User: The target is a YbhB/YbcL family Raf kinase inhibitor-like protein from Chloroflexota: MEISSGAFEPGGEIPLQYTCDGANLSPPLEWSGVPEGTQSMALLLDDPDSEPPGFVHWVVYNIPSTSEGLPEGVPAEGSLPDGTLQGTNDFALFVGEGETFPGGALINRMGYDGPCPGNPHGYIFALYALDTVLDLPAEATMAQVLEAMEGRILAQAELTGVYSPAR
The starting binder is a nanobody: QVQLVESGGGLVQPGGSLRLSCVDSRSSFIIYVPNWYRQAPGKERELVAALETLDDPEYADSVKGRFTISRDNAKNTVYLQMRDLKPEDTAVYYCNLKDVFDGEPTPWGQGTQVTVSS
How does it sit on the target?

Expert: All structures and binding effects here are computed, with nothing measured. Numbering runs sequentially along each chain, without an antibody scheme.

The binder's Ile31 and Val33 in CDR1, Thr53 and Leu54 in CDR2, and Val100 in CDR3 surround a hydrophobic target patch of Phe91, Leu93, Phe94 and Val95. Binder Phe101 lies against target Phe55, Phe91, Cys116 and Pro117, while binder Asp102 hydrogen-bonds to target Gly118, Asn119 and His121. Binder Phe29 rests on target Pro102 and Ile107, and the nanobody's framework Asn73 hydrogen-bonds to target Glu99.

User: True or false: the first round's mutation, D99F, would cost the binder some of its binding.

Expert: True, binding is predicted to fall. Binder Asp99 only grazes target Gly118, and the phenylalanine finds no lasting partner. Nearby, binder Asp102 loses part of its hold on target Asn119, so Asp99 may help shape CDR3. The starting design remains the reference, the best so far, on which each round builds.

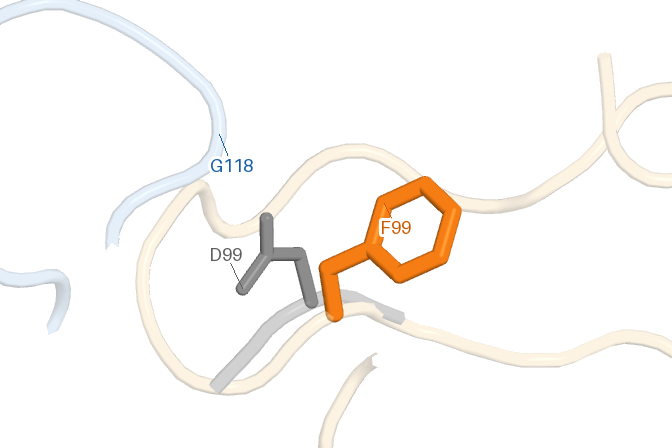
D99F beside target Gly118, with the old side chain gray, the new one orange and the target blue. Only one of the repeated predictions is pictured each time, with dashes for its possible hydrogen bonds; only those that persist from model to model count as bonds in the text.

User: How do L54Y and F101V together change affinity?

Expert: They are predicted to leave it about unchanged, so the reference stays. Binder Tyr54 keeps the backbone hydrogen bond to target Leu93, while its packing moves from that residue toward Gly96. Binder Val101 still meets target Phe55 and Pro117 but gives up Phe91 and Cys116. Both retain nonpolar contact, though a gain at one position could mask a loss at the other.

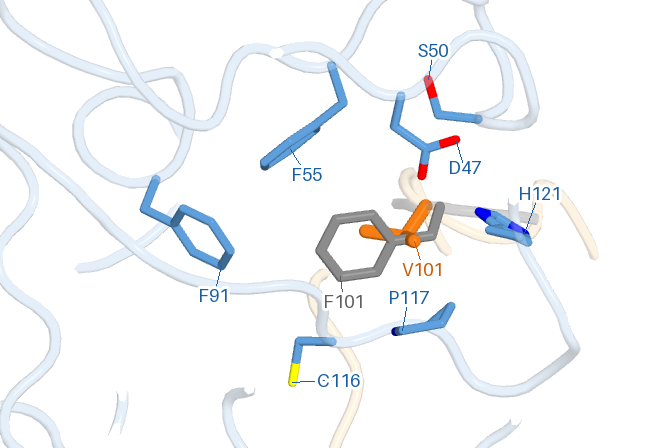
F101V among target Phe55, Phe91, Cys116 and Pro117.

User: Does binding get worse or better with S28R, V33S and T53V?

Expert: Worse, the prediction says. Binder Arg28 gains a salt bridge to target Asp21, but Ser33 drops the valine's contact with target Phe94, and binder residue 53 trades target Leu93 for Phe94. The nanobody shifts, and its Ile31 leaves target Phe91 and Val95. The new charge pair apparently cannot repay the disturbed packing.

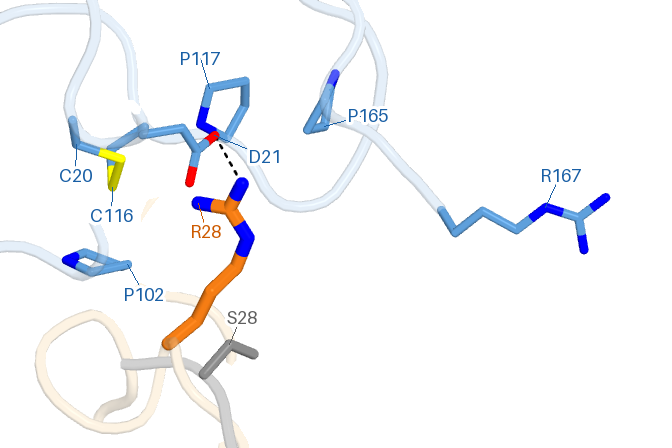
S28R with target Asp21, Pro102 and Arg167.

User: For D99S, F101K and D102Q together, indicate the direction of any change in binding.

Expert: Steeply downward, as modelled. No reliable pose emerges, so the new contacts are unknown. Replacing both the binder's well-packed Phe101 and its hydrogen-bonding Asp102 plausibly undoes CDR3's grip, but the blame cannot be divided among the three mutations.

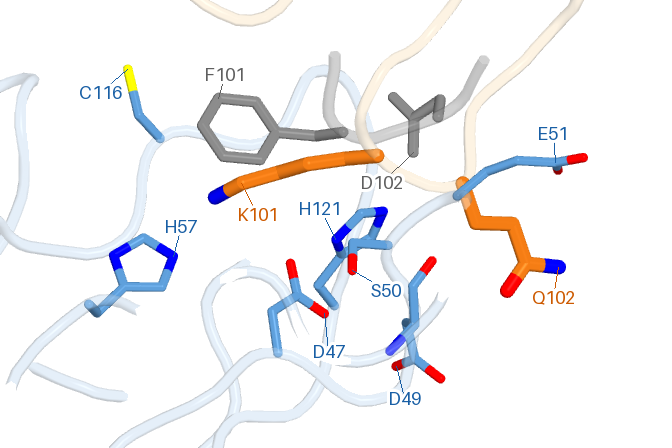
F101K and D102Q with target Asp47, Glu51, His57 and His121.

User: True or false: L54E would weaken binding.

Expert: True, a loss is expected. Binder Leu54 nestles against target Leu93, Phe94 and Val95, whereas glutamate only brushes Leu93 and loses the backbone hydrogen bond. Binder Val33 also leaves target Phe94, and new hydrogen bonds elsewhere do not compensate. A carboxylate is costly to take out of water, which probably makes it a poor match for this greasy patch.

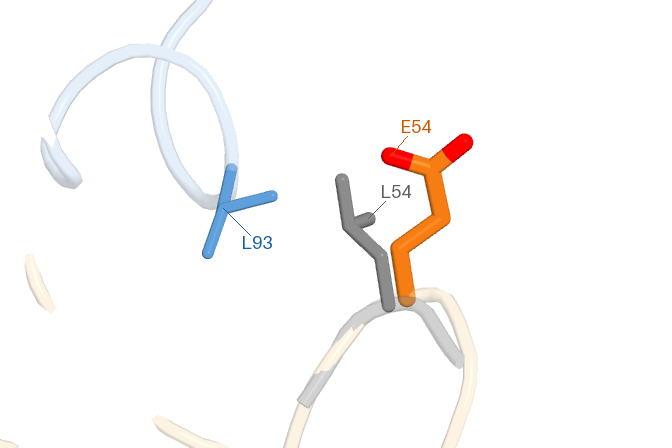
L54E beside target Leu93, with the old binder laid onto the new pose.

User: How does D102H change affinity?

Expert: It lowers the predicted affinity. Binder Asp102 hydrogen-bonds to the target backbone at Gly118 and Asn119 and to the side chains of Asn119 and His121. Histidine makes none of these bonds, merely skimming target Glu51, Asn119 and His121. A compact carboxylate seems better suited to this cluster of hydrogen-bond donors.

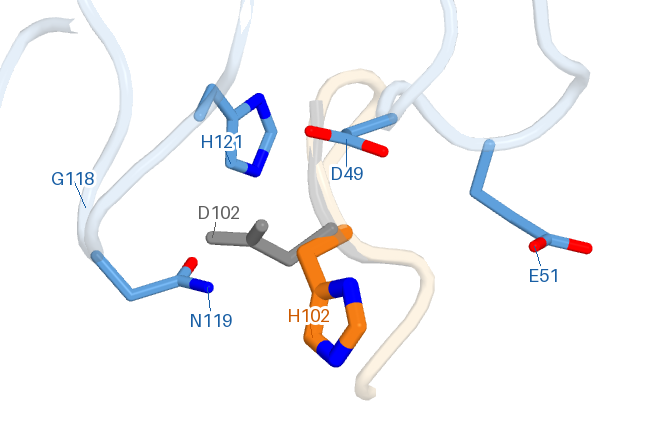
D102H with target Glu51, Gly118, Asn119 and His121.

User: Is binding worse or better with L54Q plus F101R?

Expert: Far worse, by the prediction. Binder Gln54 hydrogen-bonds to the backbone of target Val95, but its packing shrinks to Phe94 alone. Binder Arg101 bonds to the backbone of target Cys116, yet abandons Phe55, Phe91 and Pro117 and brings its positive charge near target Arg167. Lost hydrophobic contact and repulsion may both contribute.

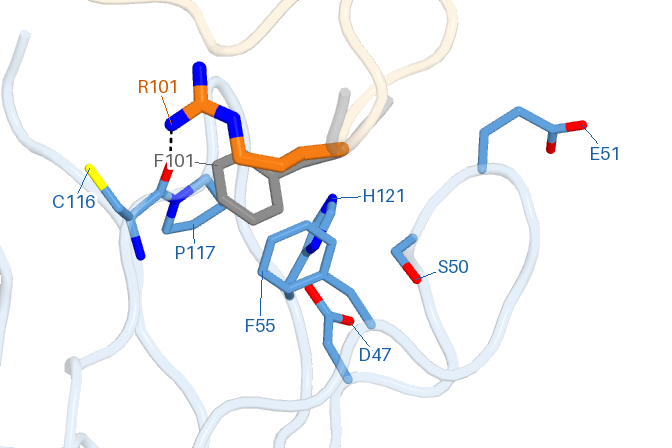
F101R among target Glu51, Phe55, Cys116 and Pro117.

User: Which way does binding move with I31Y and L54F?

Expert: Downward: computed binding deteriorates. Binder residue 31 swaps target Phe91, Phe94 and Val95 for target Phe101, Pro102 and Cys116. Binder Phe54 makes the contacts that Tyr54 does in the second round. Elsewhere, binder Phe29 leaves target Pro102, and binder Asp102 loses its bonds to the target backbone. The two added rings may be too bulky to seat without disturbing other contacts.

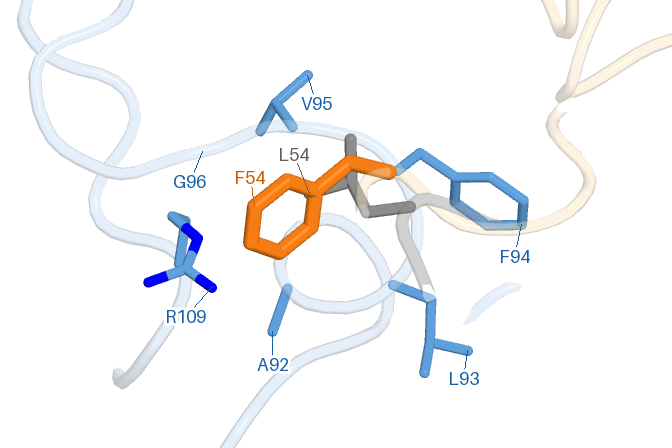
L54F beside target Leu93, Phe94, Val95 and Gly96.

User: True or false: F101Y with G103W would cost some binding.

Expert: True, and the predicted loss is large. Binder Tyr101 touches more of the target, adding Asp47, His121 and a hydrogen bond to His57, but loses the backbone bond to target Glu51. Binder Trp103 finds no stable contact where glycine grazes Glu51, and binder Asp102 loosens from target Asn119. The extra hydroxyl or the loss of a flexible glycine may distort the loop.

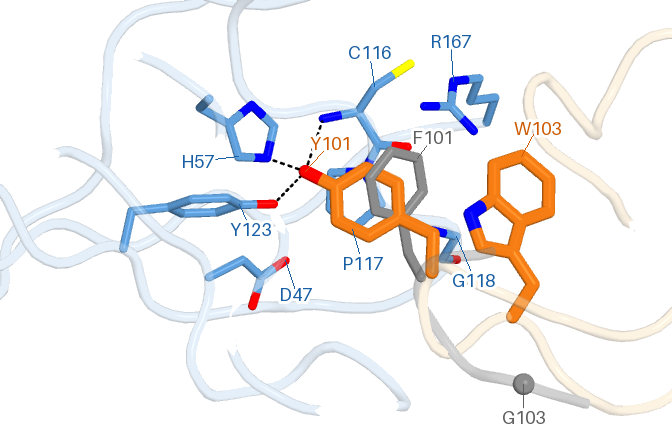
F101Y and G103W with target Asp47, His57, Cys116 and Pro117.

User: What does L54A do to affinity?

Expert: It is expected to lower it. Binder Ala54 keeps the backbone hydrogen bond to target Leu93 but none of leucine's packing against Leu93, Phe94 and Val95. This suggests that the side chain's nonpolar bulk matters in its own right.

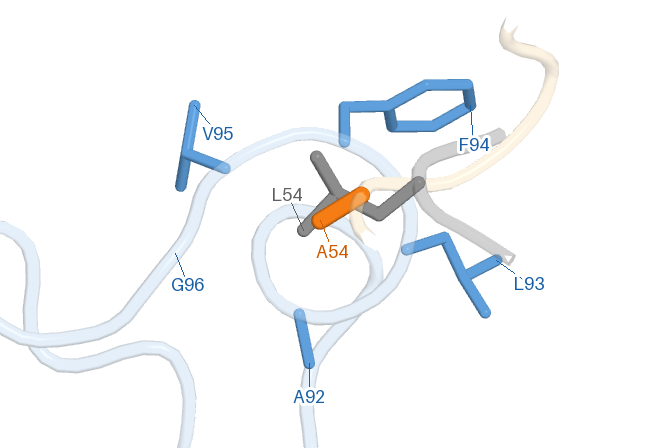
L54A beside target Leu93, Phe94 and Val95.

User: Can you tell me whether binding gets worse or better with F101H?

Expert: Worse, as modelled. Binder His101 keeps the backbone bond to target Glu51 and the same neighbours, Phe55, Phe91, Cys116 and Pro117, so the contacts do not explain the drop. Burying a more polar ring there may simply be less favorable.

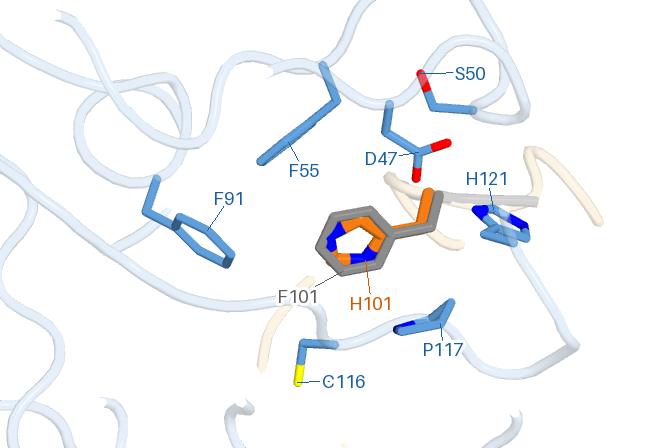
F101H among target Phe55, Phe91, Cys116 and Pro117.

User: For F29V with D99L, give the direction of any change.

Expert: Sharply downward in the prediction. Binder Val29 loses the ring's contacts with target Pro102 and Ile107. Binder Leu99 still only grazes target Gly118, while binder Asp102 slackens on target Asn119, as it does with D99F. The damage may therefore come from both CDR1 and CDR3.

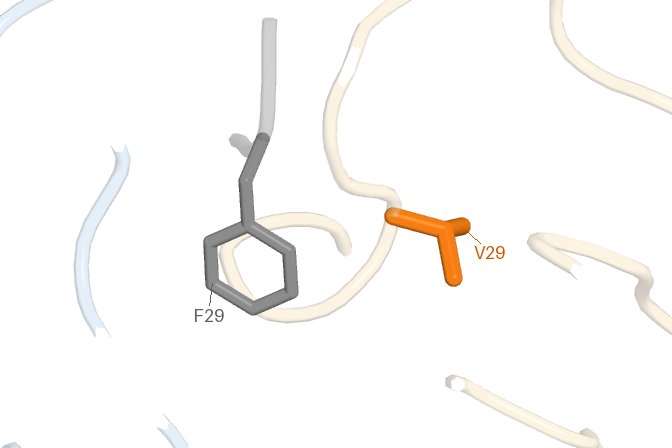
F29V with the old binder laid onto the new pose and no target residue near enough to draw.

User: True or false: F29Y and D99P together would reduce binding.

Expert: True, modelled binding falls. Binder Tyr29 only skims target Val95, Pro102 and Ile107, and binder Pro99 has no persistent contact, although binder Asp102 gains packing against target His121. Looser CDR1 contact or proline's constraint on CDR3 could be responsible.

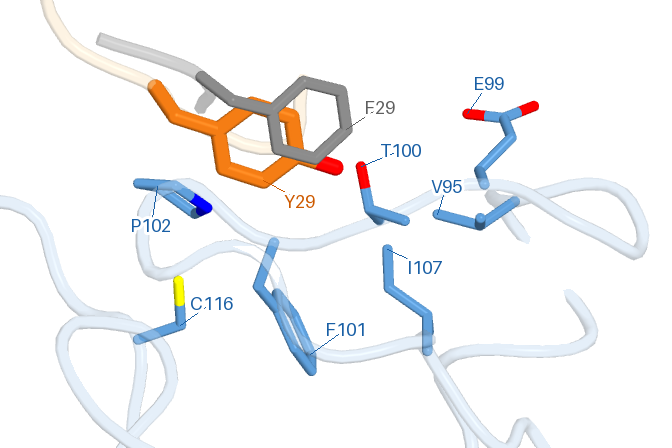
F29Y with target Val95, Pro102 and Ile107.

User: How do V33M and E52I change affinity?

Expert: They raise the predicted affinity, and this variant becomes the reference. Binder Met33 lies against target Phe94 as valine does, and binder Ile52, like glutamate, just brushes that ring. Binder Phe29 even loses target Pro102, so the contacts offer no clear explanation. A longer nonpolar side chain and one less charge may suit the surroundings of Phe94, but neither mutation is tested alone.

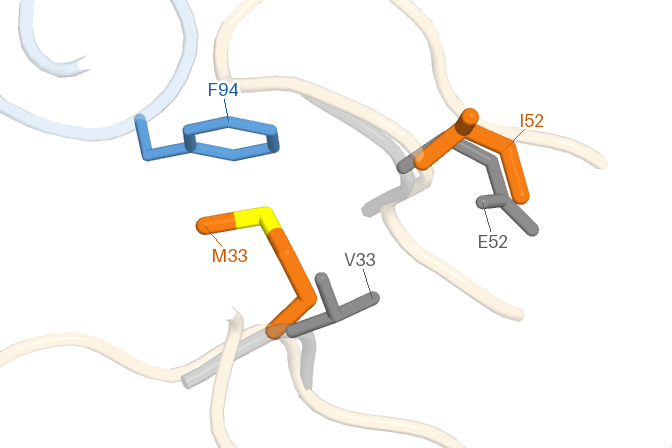
V33M and E52I around target Phe94.

User: On that new reference, is binding worse or better with T53N?

Expert: Worse, according to the prediction, so threonine stays. Binder Thr53 rests on target Leu93, and asparagine touches both Leu93 and Phe94. The added contact does not account for a loss, though a more polar amide may sit poorly against two hydrophobic side chains.

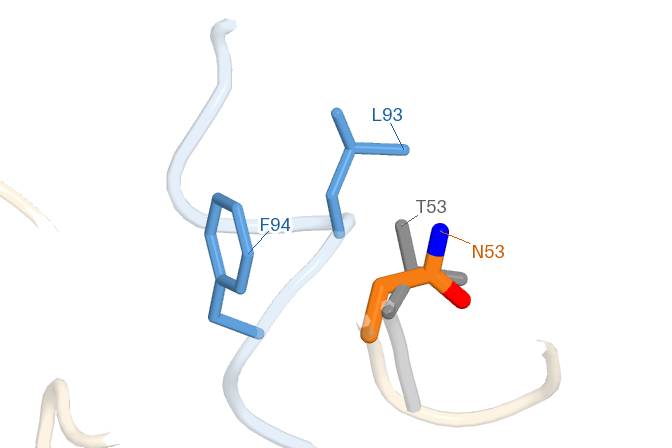
T53N beside target Leu93 and Phe94.

User: For I31L, indicate which way binding goes.

Expert: Upward: predicted binding improves, and Leu31 joins Met33 and Ile52 in the reference. Before this mutation, binder Ile31 is down to a glancing contact with target Val95. Leucine instead settles against target Phe101 and Cys116. The two side chains are the same size, so the gain probably comes from where they branch.

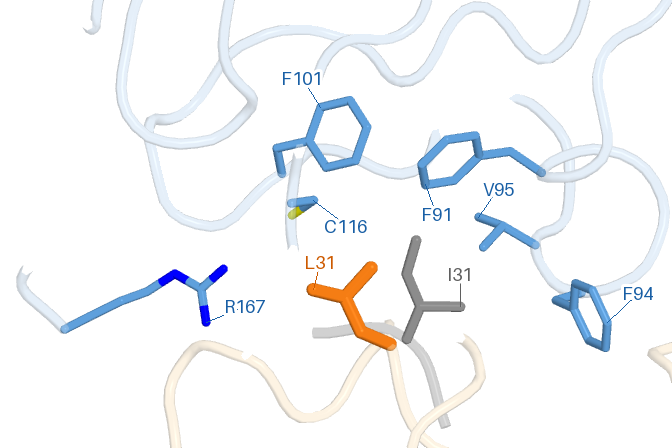
I31L with target Val95, Phe101 and Cys116.

User: True or false: adding F29L, L54I and V100I would cost some binding.

Expert: False; binding is predicted to rise, and all three are kept. Binder Ile54 preserves the backbone bond to target Leu93 and covers Leu93, Phe94 and Val95, where the reference's leucine covers only Phe94. Binder Ile100 extends from target Phe94 to Phe55 and Phe91. Binder residue 29 has no steady contact before or after. Binder Ile30 gains target Pro102, while binder Phe101 loses target Pro117. Fuller hydrophobic packing is a likely cause, though no single mutation can take the credit.

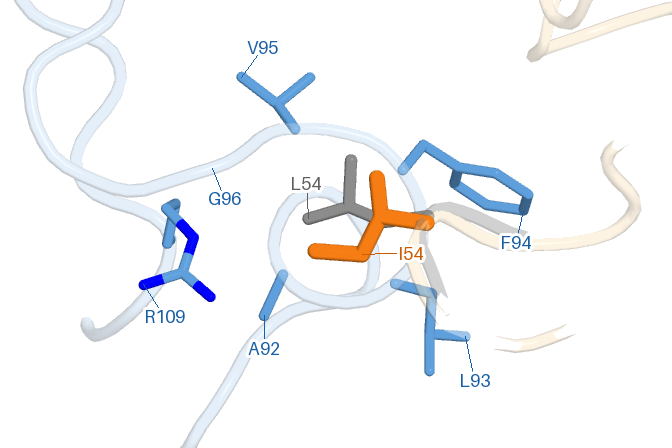
L54I beside target Leu93, Phe94 and Val95.

User: Which design is best overall?

Expert: The one carrying F29L, I31L, V33M, E52I, L54I and V100I: QVQLVESGGGLVQPGGSLRLSCVDSRSSLILYMPNWYRQAPGKERELVAALITIDDPEYADSVKGRFTISRDNAKNTVYLQMRDLKPEDTAVYYCNLKDIFDGEPTPWGQGTQVTVSS
It is predicted to bind far better than the starting design, with a confidently modelled interface.

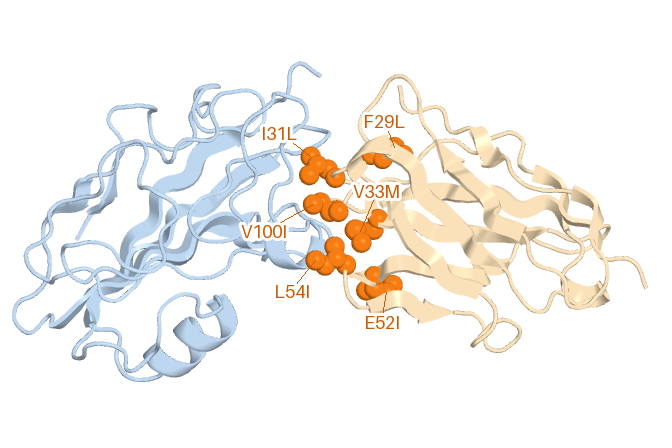
The final complex, with the target pale blue, the binder pale orange and the side chains that differ from the start as orange spheres.

User: What does this target want from a binder?

Expert: The predictions favor aliphatic side chains around the target's Phe91 to Val95 patch: binder Met33 and Ile52 near Phe94, Ile54 with its backbone bond to target Leu93, and Ile100 spanning target Phe55, Phe91 and Phe94. They prefer leucine at binder position 31, against target Phe101, and threonine at 53. In CDR3 they favor a nonpolar residue at 101, with phenylalanine retained and valine tolerated in one pairing, backbone-bonded to target Glu51. Next to it, binder Asp102 supplies a hydrogen bond to target Asn119.

They disfavor glutamate or alanine at binder position 54, asparagine at 53 and histidine at 102. Every variant with a polar or charged group at binder position 101, or without binder Asp99, is also predicted to bind worse, though most carry other mutations too. Above all, they argue against giving up hydrophobic packing to gain a salt bridge or hydrogen bond.